# Designing a nanobody against a plasmid maintenance system killer

The nanobody covers a patch of an alphaproteobacterial plasmid maintenance system killer protein, made up of the N-terminal loop, one face of a helix and a stretch near the C-terminus. Aromatic and aliphatic side chains lie here alongside acidic ones.

Target sequence: MREFQSFDRQGWKRLEILDAAMSLADLAGLPSNRLEALKGDRAGQYSVRINQQWRICFEWAASARGPSHVEIVDYH

Starting nanobody: QVQLQESGGGLVQAGGSLRLSCAASGSISNYPLAGWYRQAPGKQREFVAISFKRTMAYAGSVKGRFTISRDNAKNTVYLQMNSLEPEDTAVYYCNVGTPDADYWGQGTQVTVSA

The two are predicted to dock like this:
């Protein structure tokens, strides 16, 4: 399992996008996020793509103004 | 441009807590990204936590146990570590950065005994 060691330009862009979002709809409106509702052990979570290898996983409660329980995950 | 110095490491028994501090020689408000990384002997440096503006994110292995925070007025980044396990033993490094530059501290040793 490879460790996430630093953010590149794509990672910085994704962090900016996540920080600016006020709802899941804001994230869904940008296809490059590859927003997914997760299943199985992560049901109730969502992810957006950092790059080919890494994603940001999080929860978003109804009417919340931002994500919660945010995790960096290897998604190969 | 900025120098970072970690402190607060030491020896602690499993189940214990430590609070790491990372004091900066200048303003950290100019660095949207702050983070903590760790390196155990014989392993690669691994991500622990970041603070990016209003977002805090964690590695799965520490989520729920560790909390990153920062105090821009004191130019300090913190890592509160609770429920420590022997597997958390490592040298912990803080960093702050922009898209173009990372600045790293020298590290502080954390040792968690069974």
């Amino acid at each position: 399992m490879r460790e996430f060691q630093s953010f590149d330009r794509q990672g910085w862009k994704r962090l900016e996008i996540l920080d600016a979002a006020m709802s899941l709809a804001d994230l869904a409106g940008l296809p490059s996020n590859r927003l997914e509702a997760l299943k199985g052990d992560r049901a109730g979570q969502y992810s957006v793509r950092i790059n080919q290898q890494w994603r940001i996983c999080f929860e978003w409660a109804a009417s919340a103004r931002g994500p919660s329980h945010v995790e960096i995950v290897d998604y190969h | 441009q900025v120098q970072l110095q970690e402190s607060g490491g030491g020896l602690v028994q499993a189940g214990g807590s430590l609070r790491l501090s990372c004091a900066a020689s200048g303003s950290i408000s100019n660095y949207p990204l702050a983070g903590w990384y760790r390196q155990a002997p014989g392993k690669q440096r691994e991500f622990v936590a970041i603070s990016f503006k209003r977002t805090m994110a964690y590695a799965g292995s520490v989520k729920g146990r560790f909390t990153i925070s920062r105090d821009n007025a004191k130019n300090t980044v913190y890592l509160q570590m609770n429920s420590l396990e022997p597997e958390d033993t490592a040298v912990y490094y803080c960093n702050v950065g922009t898209p173009d530059a990372d600045y790293w501290g020298q590290g502080t040793q954390v040792t968690v005994s069974a």

Numbering is sequential along each chain, not by an antibody scheme. Every structure and outcome here is a computed prediction, with no measurement of binding behind it.

At the start, the binder's CDR1 lies against the target's Phe7 and Trp12. CDR2 meets the helix from Trp12 to Asp19 and pairs backbones with the target's Val70 and Ile72, while the framework covers the target's N-terminus. Each round makes substitutions in the template, the best design so far.

## Round 1

What happens with A57I and Y58F in CDR2, plus D100N in CDR3? The variant is inferior by the score. Binder Ile57 adds target Glu71 to alanine's contacts with Val70 and Ile72, Phe58 keeps the backbone pairing, and position 100 has no steady partner. However, binder Arg54 loses its salt bridge to target Asp19 and its hydrogen bonds to the Ala21 and Arg65 backbones, which may be the cost.

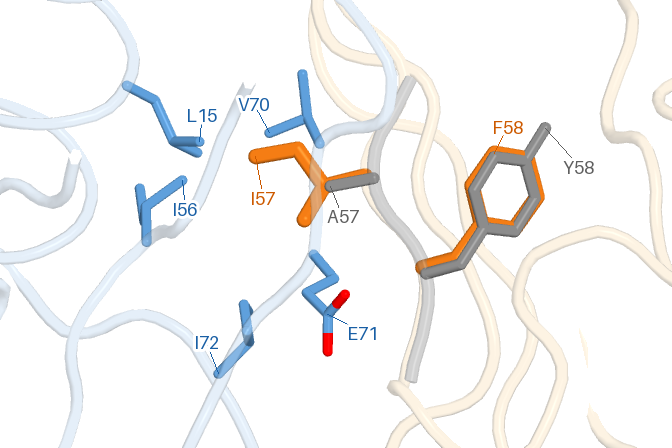
A57I and Y58F near target Val70, Glu71 and Ile72, with old side chains gray, new ones orange and target residues blue. Here and below, any dashes link polar atoms that lie close in one sampled model; the description keeps to bonds found in a majority of the models.

## Round 2

How do R54K and T55K in CDR2 fare with T98W in CDR3? They score as far inferior, and no reliable complex is predicted. The binder's two threonines only graze the target, whereas Arg54 bonds to Asp19 and nearby backbone. Lysine keeps the charge but lacks arginine's spread of hydrogen-bond donors, a plausible cause that this round cannot isolate.

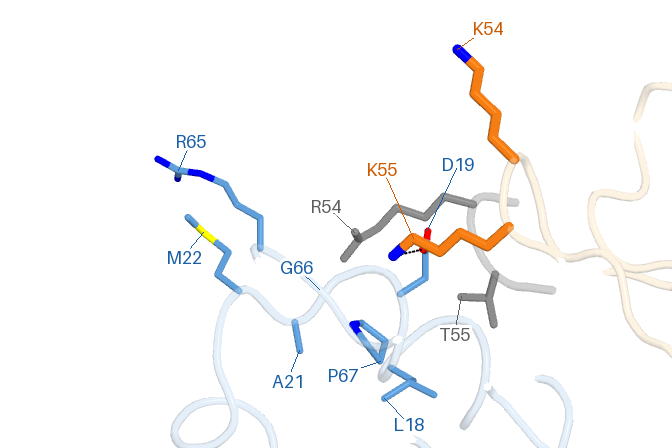
R54K and T55K beside target Asp19, Ala21 and Arg65.

## Round 3

What about F52Y in CDR2 with T98S? By the score, this pair is inferior. Binder Tyr52 keeps phenylalanine's contacts with target Trp12, Leu15, Glu16 and Asp19 and adds a hydrogen bond to Glu16; Ser98 still just brushes Trp12. Binder Pro32 and Tyr37 lose their contacts with target Trp12 and Gln5, so the new bond may come at the expense of fit.

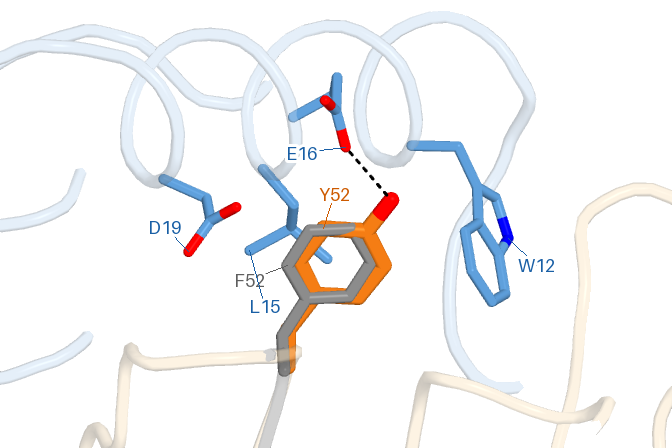
F52Y among target Trp12, Leu15, Glu16 and Asp19.

## Round 4

What does A57I do alone? It is inferior to the template by the score. Isoleucine again reaches target Glu71, but binder Leu33 loses target Phe7. Extra bulk beside the paired backbones probably disturbs how the binder sits.

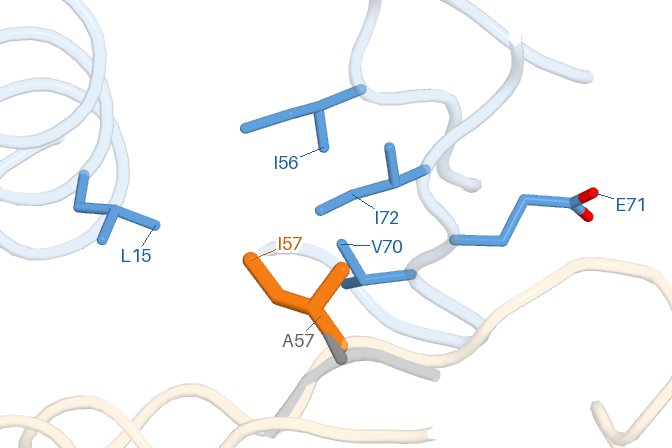
A57I against target Val70, Glu71 and Ile72.

## Round 5

How does CDR2 respond to I50R and R54I? The score finds the result far inferior, and the model cannot place the binder with confidence. Binder position 50 brings a charge to where isoleucine lay against target Phe7 and Leu15, while position 54 loses its polar head beside Asp19. Either mismatch could be responsible.

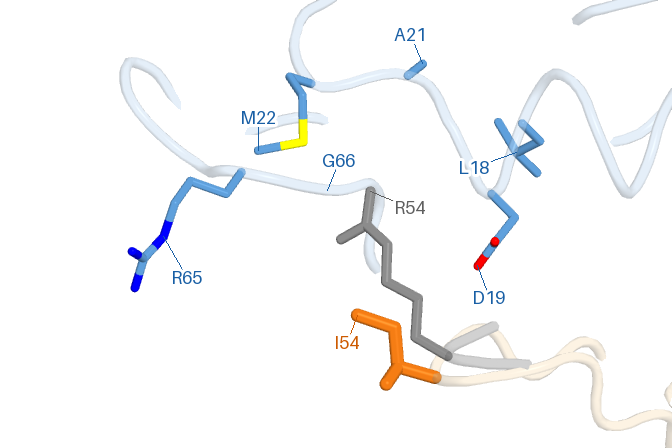
R54I, laid onto the template's pose, near target Asp19, Ala21 and Arg65.

## Round 6

And F52H with A57M, both in CDR2? This variant is far inferior by the score, with no dependable pose. At binder position 52, a more polar ring replaces the one covering target Trp12 and Leu15. Methionine may also crowd target Val70 and Ile72.

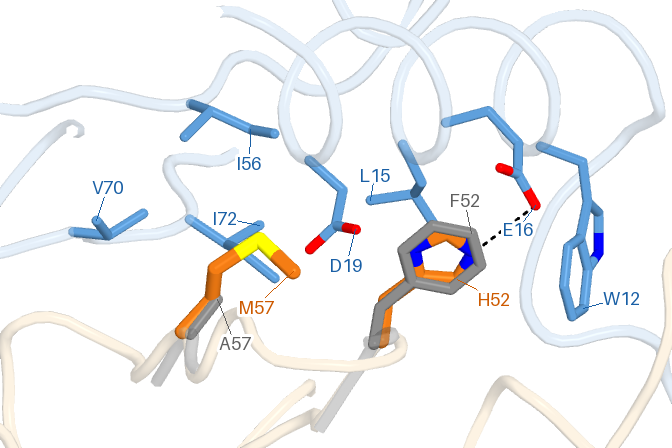
F52H and A57M near target Trp12, Leu15, Val70 and Ile72.

## Round 7

What follows from P32Q in CDR1, together with F52T and T98R? The design scores as inferior. Binder Gln32 trades target Trp12 for Glu16. Thr52 hydrogen-bonds to target Asp19 but gives up Trp12 and Glu16, and Arg98 hardly meets Trp12. Binder Lys53 also loses its salt bridge to Glu16. Uncovering the tryptophan likely outweighs the polar gains.

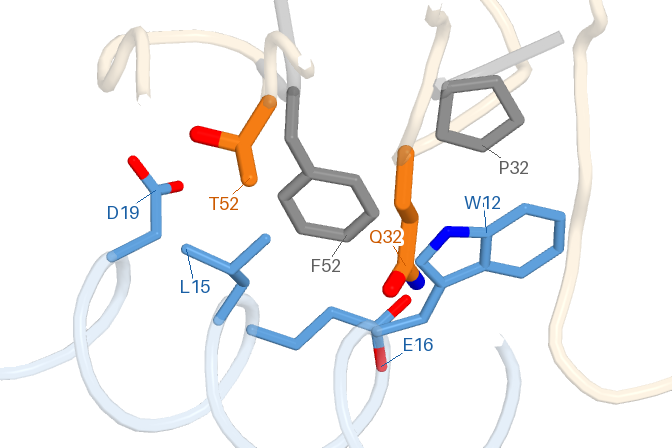
F52T and P32Q around target Trp12, Glu16 and Asp19.

## Round 8

Where do L33V in CDR1 and T98M lead? They give a far inferior score and no trustworthy complex. Binder Leu33 spans target Phe7 and Trp12, and valine may be too short to do so. Thr98 is peripheral, though methionine's share of the effect is unknown.

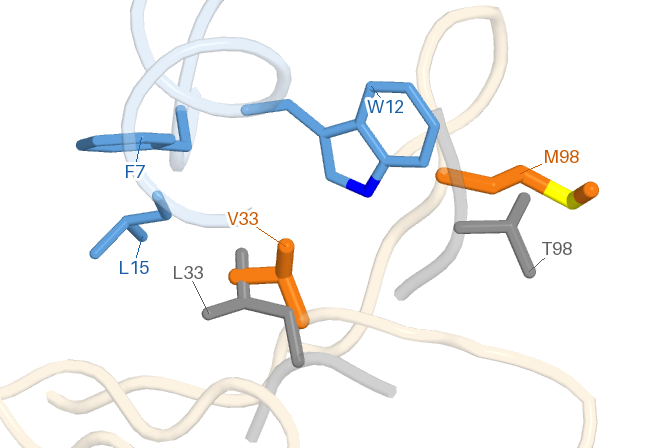
L33V and T98M near target Phe7 and Trp12.

## Round 9

How do A57L and A59S in CDR2 compare with the template? They are far inferior by the score, and the pose becomes uncertain. Binder Ala59 only skims target Glu71, so suspicion falls on Leu57, another large side chain where alanine fits against target Val70 and Ile72.

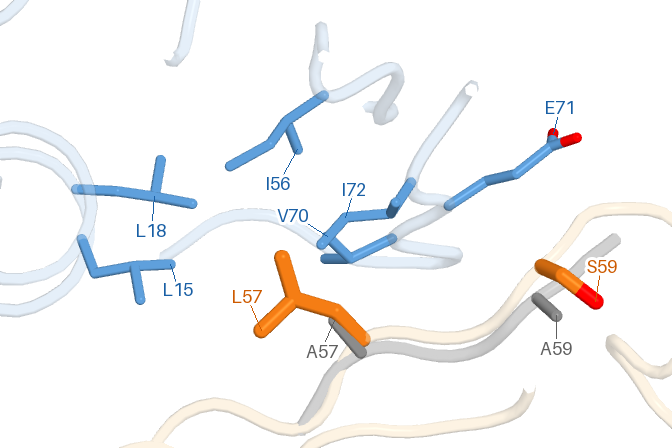
A57L and A59S beside target Val70, Glu71 and Ile72.

## Round 10

What comes of T55H, Y58L and D100Q? The score rates the trio inferior. Binder His55 hydrogen-bonds to target Asp19 and touches Pro67, while Gln100 finds no steady partner. Leu58 loses the backbone pairing with target Val70 and Ile72, and binder Arg54 loses hydrogen bonds to Asp19, Ala21 and Arg65. These losses seem to exceed what histidine adds.

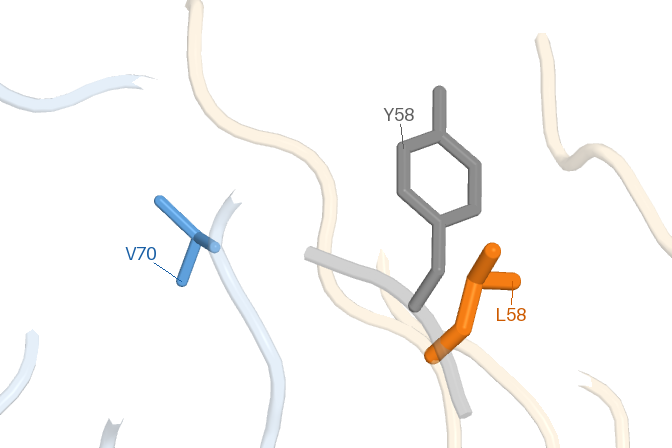
Y58L next to target Val70.

## Round 11

What does T55I do by itself in CDR2? It is superior by the score and becomes the template. Binder Thr55 scarcely reaches target Leu18 and Asp19; isoleucine rests against both and against Pro67. Replacing a hydroxyl with hydrocarbon appears to fill a partly nonpolar pocket, with no contacts lost elsewhere.

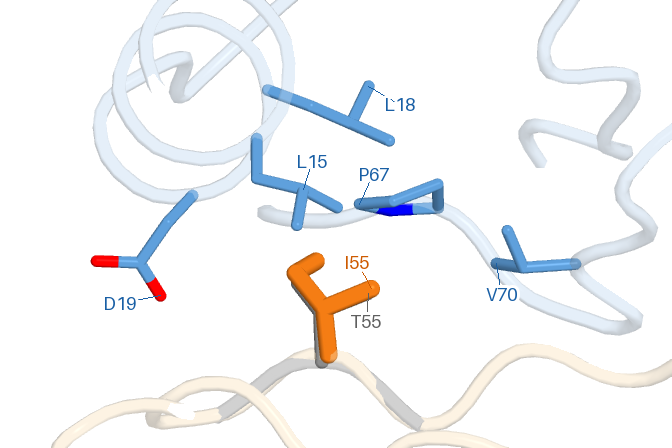
T55I among target Leu18, Asp19 and Pro67.

## Round 12

How about D102S in CDR3? The score is essentially unchanged, and the template stays. Neither aspartate nor serine at this binder position holds a steady target contact, so the charge seems to matter little here.

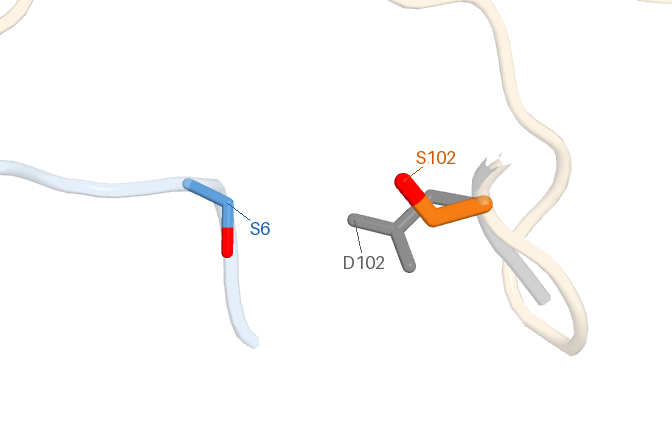
D102S near target Ser6.

## Round 13

What is the effect of K53E in CDR2 with T98N and D102E? By the score, the variant is far inferior. Binder Glu53 loses lysine's salt bridge to target Glu16 and sits against Asp19, where like charges probably repel. Asn98 remains marginal. Glu102 gains hydrogen bonds to target Ser6, while binder Phe47 loses its backbone bond to target Phe4.

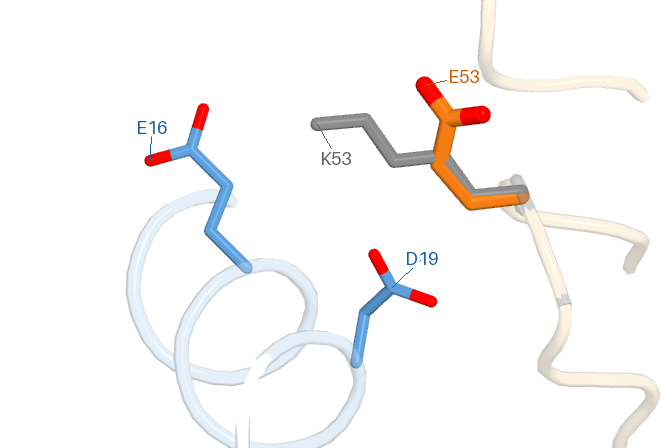
K53E beside target Glu16 and Asp19.

## Round 14

What does T98L change in CDR3? It scores about level with the template and is not kept. Binder Leu98, like threonine, only grazes target Trp12. A few framework contacts disappear, including binder Phe47's backbone bond to target Phe4, so losing that bond is unlikely to explain the previous round.

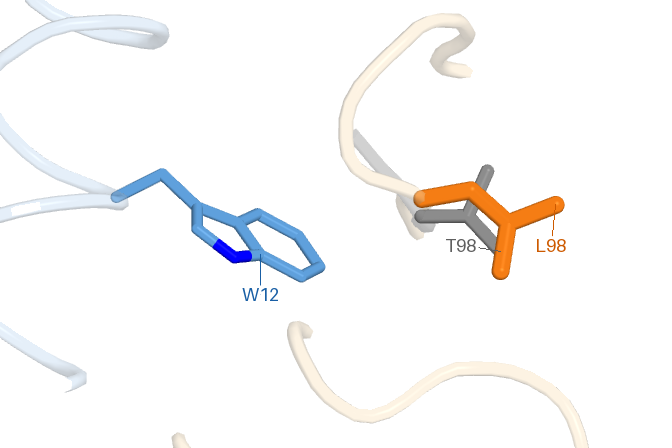
T98L near target Trp12.

## Round 15

What happens when I50L and F52L join D102S? The combination is superior by the score, and all three enter the template. Binder Leu50 keeps target Leu15 and exchanges Phe7 for Phe4 and Ser6. Leu52 still covers target Trp12, Leu15 and Glu16 but releases Asp19. Binder Ser102 now touches target Phe7, and binder Tyr37 hydrogen-bonds to Ser6.

The leucines may let the target's N-terminal loop settle more closely while the helix stays covered. D102S alone made no difference earlier, but the credit within this combination cannot be divided.

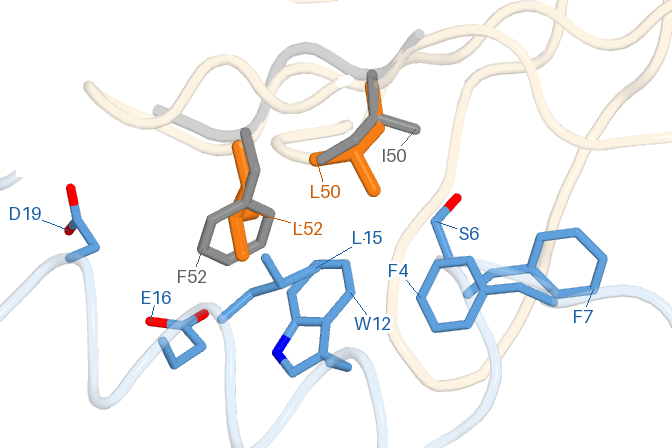
F52L and I50L among target Phe4, Ser6, Trp12 and Leu15.

## Round 16

How does this template take R54Y and A57I? The result is far inferior by the score. Binder Tyr54 keeps a backbone hydrogen bond to target Asp19 but loses arginine's salt bridge and its bonds to Ala21 and Arg65. Ile57 extends to target Leu15, the pose shifts, and binder Leu33 leaves target Ser6 and Phe7. Both substitutions plausibly contribute, since A57I is already costly alone.

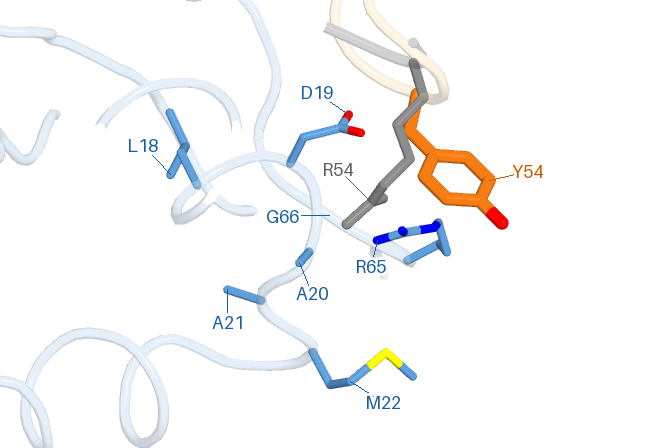
R54Y near target Asp19, Ala21 and Arg65.

## Round 17

What do P32S, L52A and A59L bring? Their design is far inferior by the score. Binder Ser32 leaves target Trp12 to hydrogen-bond with Glu16. Ala52 also loses Trp12, touching only Leu15 and Asp19, and Leu59 makes little contact. The binder moves, and although its Tyr37 and Leu50 now reach the tryptophan, they apparently cannot replace the original packing.

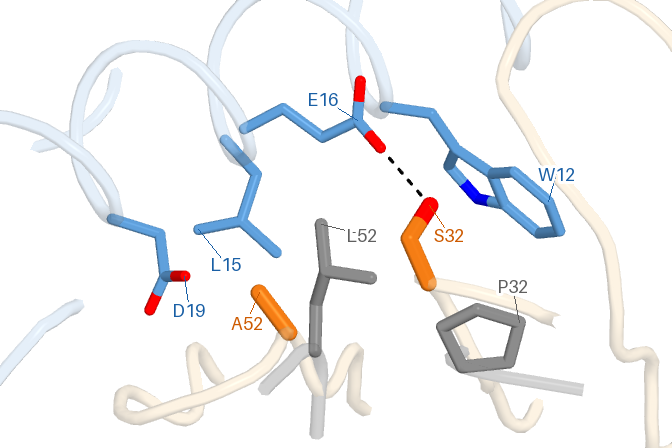
L52A and P32S around target Trp12, Leu15 and Glu16.

## Round 18

What about K53G in CDR2 with G97A in CDR3? The pair is superior by the score and is carried forward. Binder Gly53 gives up the salt bridge to target Glu16 and barely meets Asp19, while Ala97's methyl group settles against target Trp12. Binder Leu52 trades target Leu15 for Asp19.

Better cover of the tryptophan or a more relaxed CDR2 turn could explain the gain; neither substitution is tested alone. The bridge is dispensable here, which supports repulsion as the trouble with K53E.

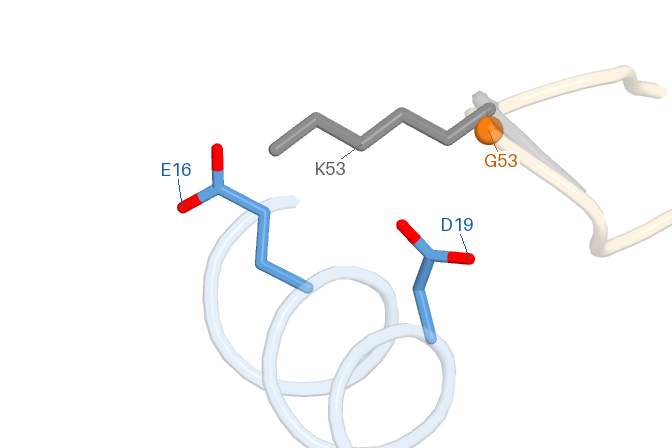
K53G beside target Glu16 and Asp19.

## The resulting design

The best design comes from round 18 and carries I50L, F52L, K53G, T55I, G97A and D102S. It is far superior to the start by the score, and its interface is predicted with confidence.

Final nanobody: QVQLQESGGGLVQAGGSLRLSCAASGSISNYPLAGWYRQAPGKQREFVALSLGRIMAYAGSVKGRFTISRDNAKNTVYLQMNSLEPEDTAVYYCNVATPDASYWGQGTQVTVSA

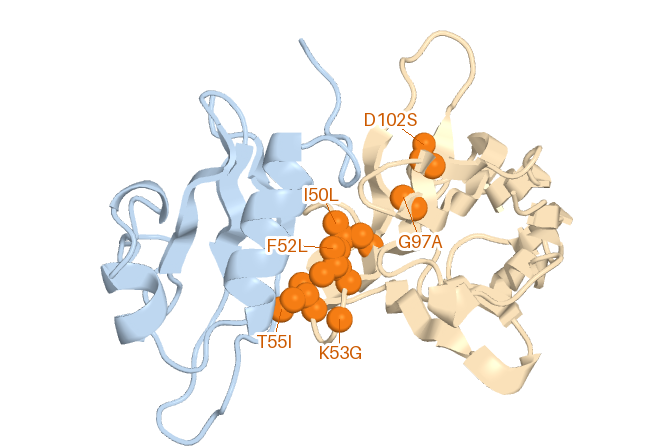
The final complex, target pale blue and binder pale orange, with side chains that differ from the start as orange spheres.

## What the target asks of a binder

The predictions favor nonpolar cover for target Trp12, supplied by binder Pro32, Leu33, Leu52, Ala97 and Pro99. Binder Leu50 suits target Phe4 and Leu15, Tyr37 hydrogen-bonds to target Ser6, and Ile55 fits between target Leu18 and Pro67.

The main polar anchor appears to be binder Arg54, which engages target Asp19 and the backbones of Ala21 and Arg65. Every variant replacing it is far inferior, though each carries other substitutions too. Along target Val70 and Ile72, the predictions favor a small alanine at binder position 57 and intact backbone pairing through Tyr58.

They disfavor bulk at binder position 57 and, less certainly, an acid at 53, a charge at 50, a shorter side chain at 33, and polar or very small residues at 32 and 52. Positions 98 and 100 offer little contact. On this surface, an added hydrogen bond is not predicted to help when it costs the packing around it.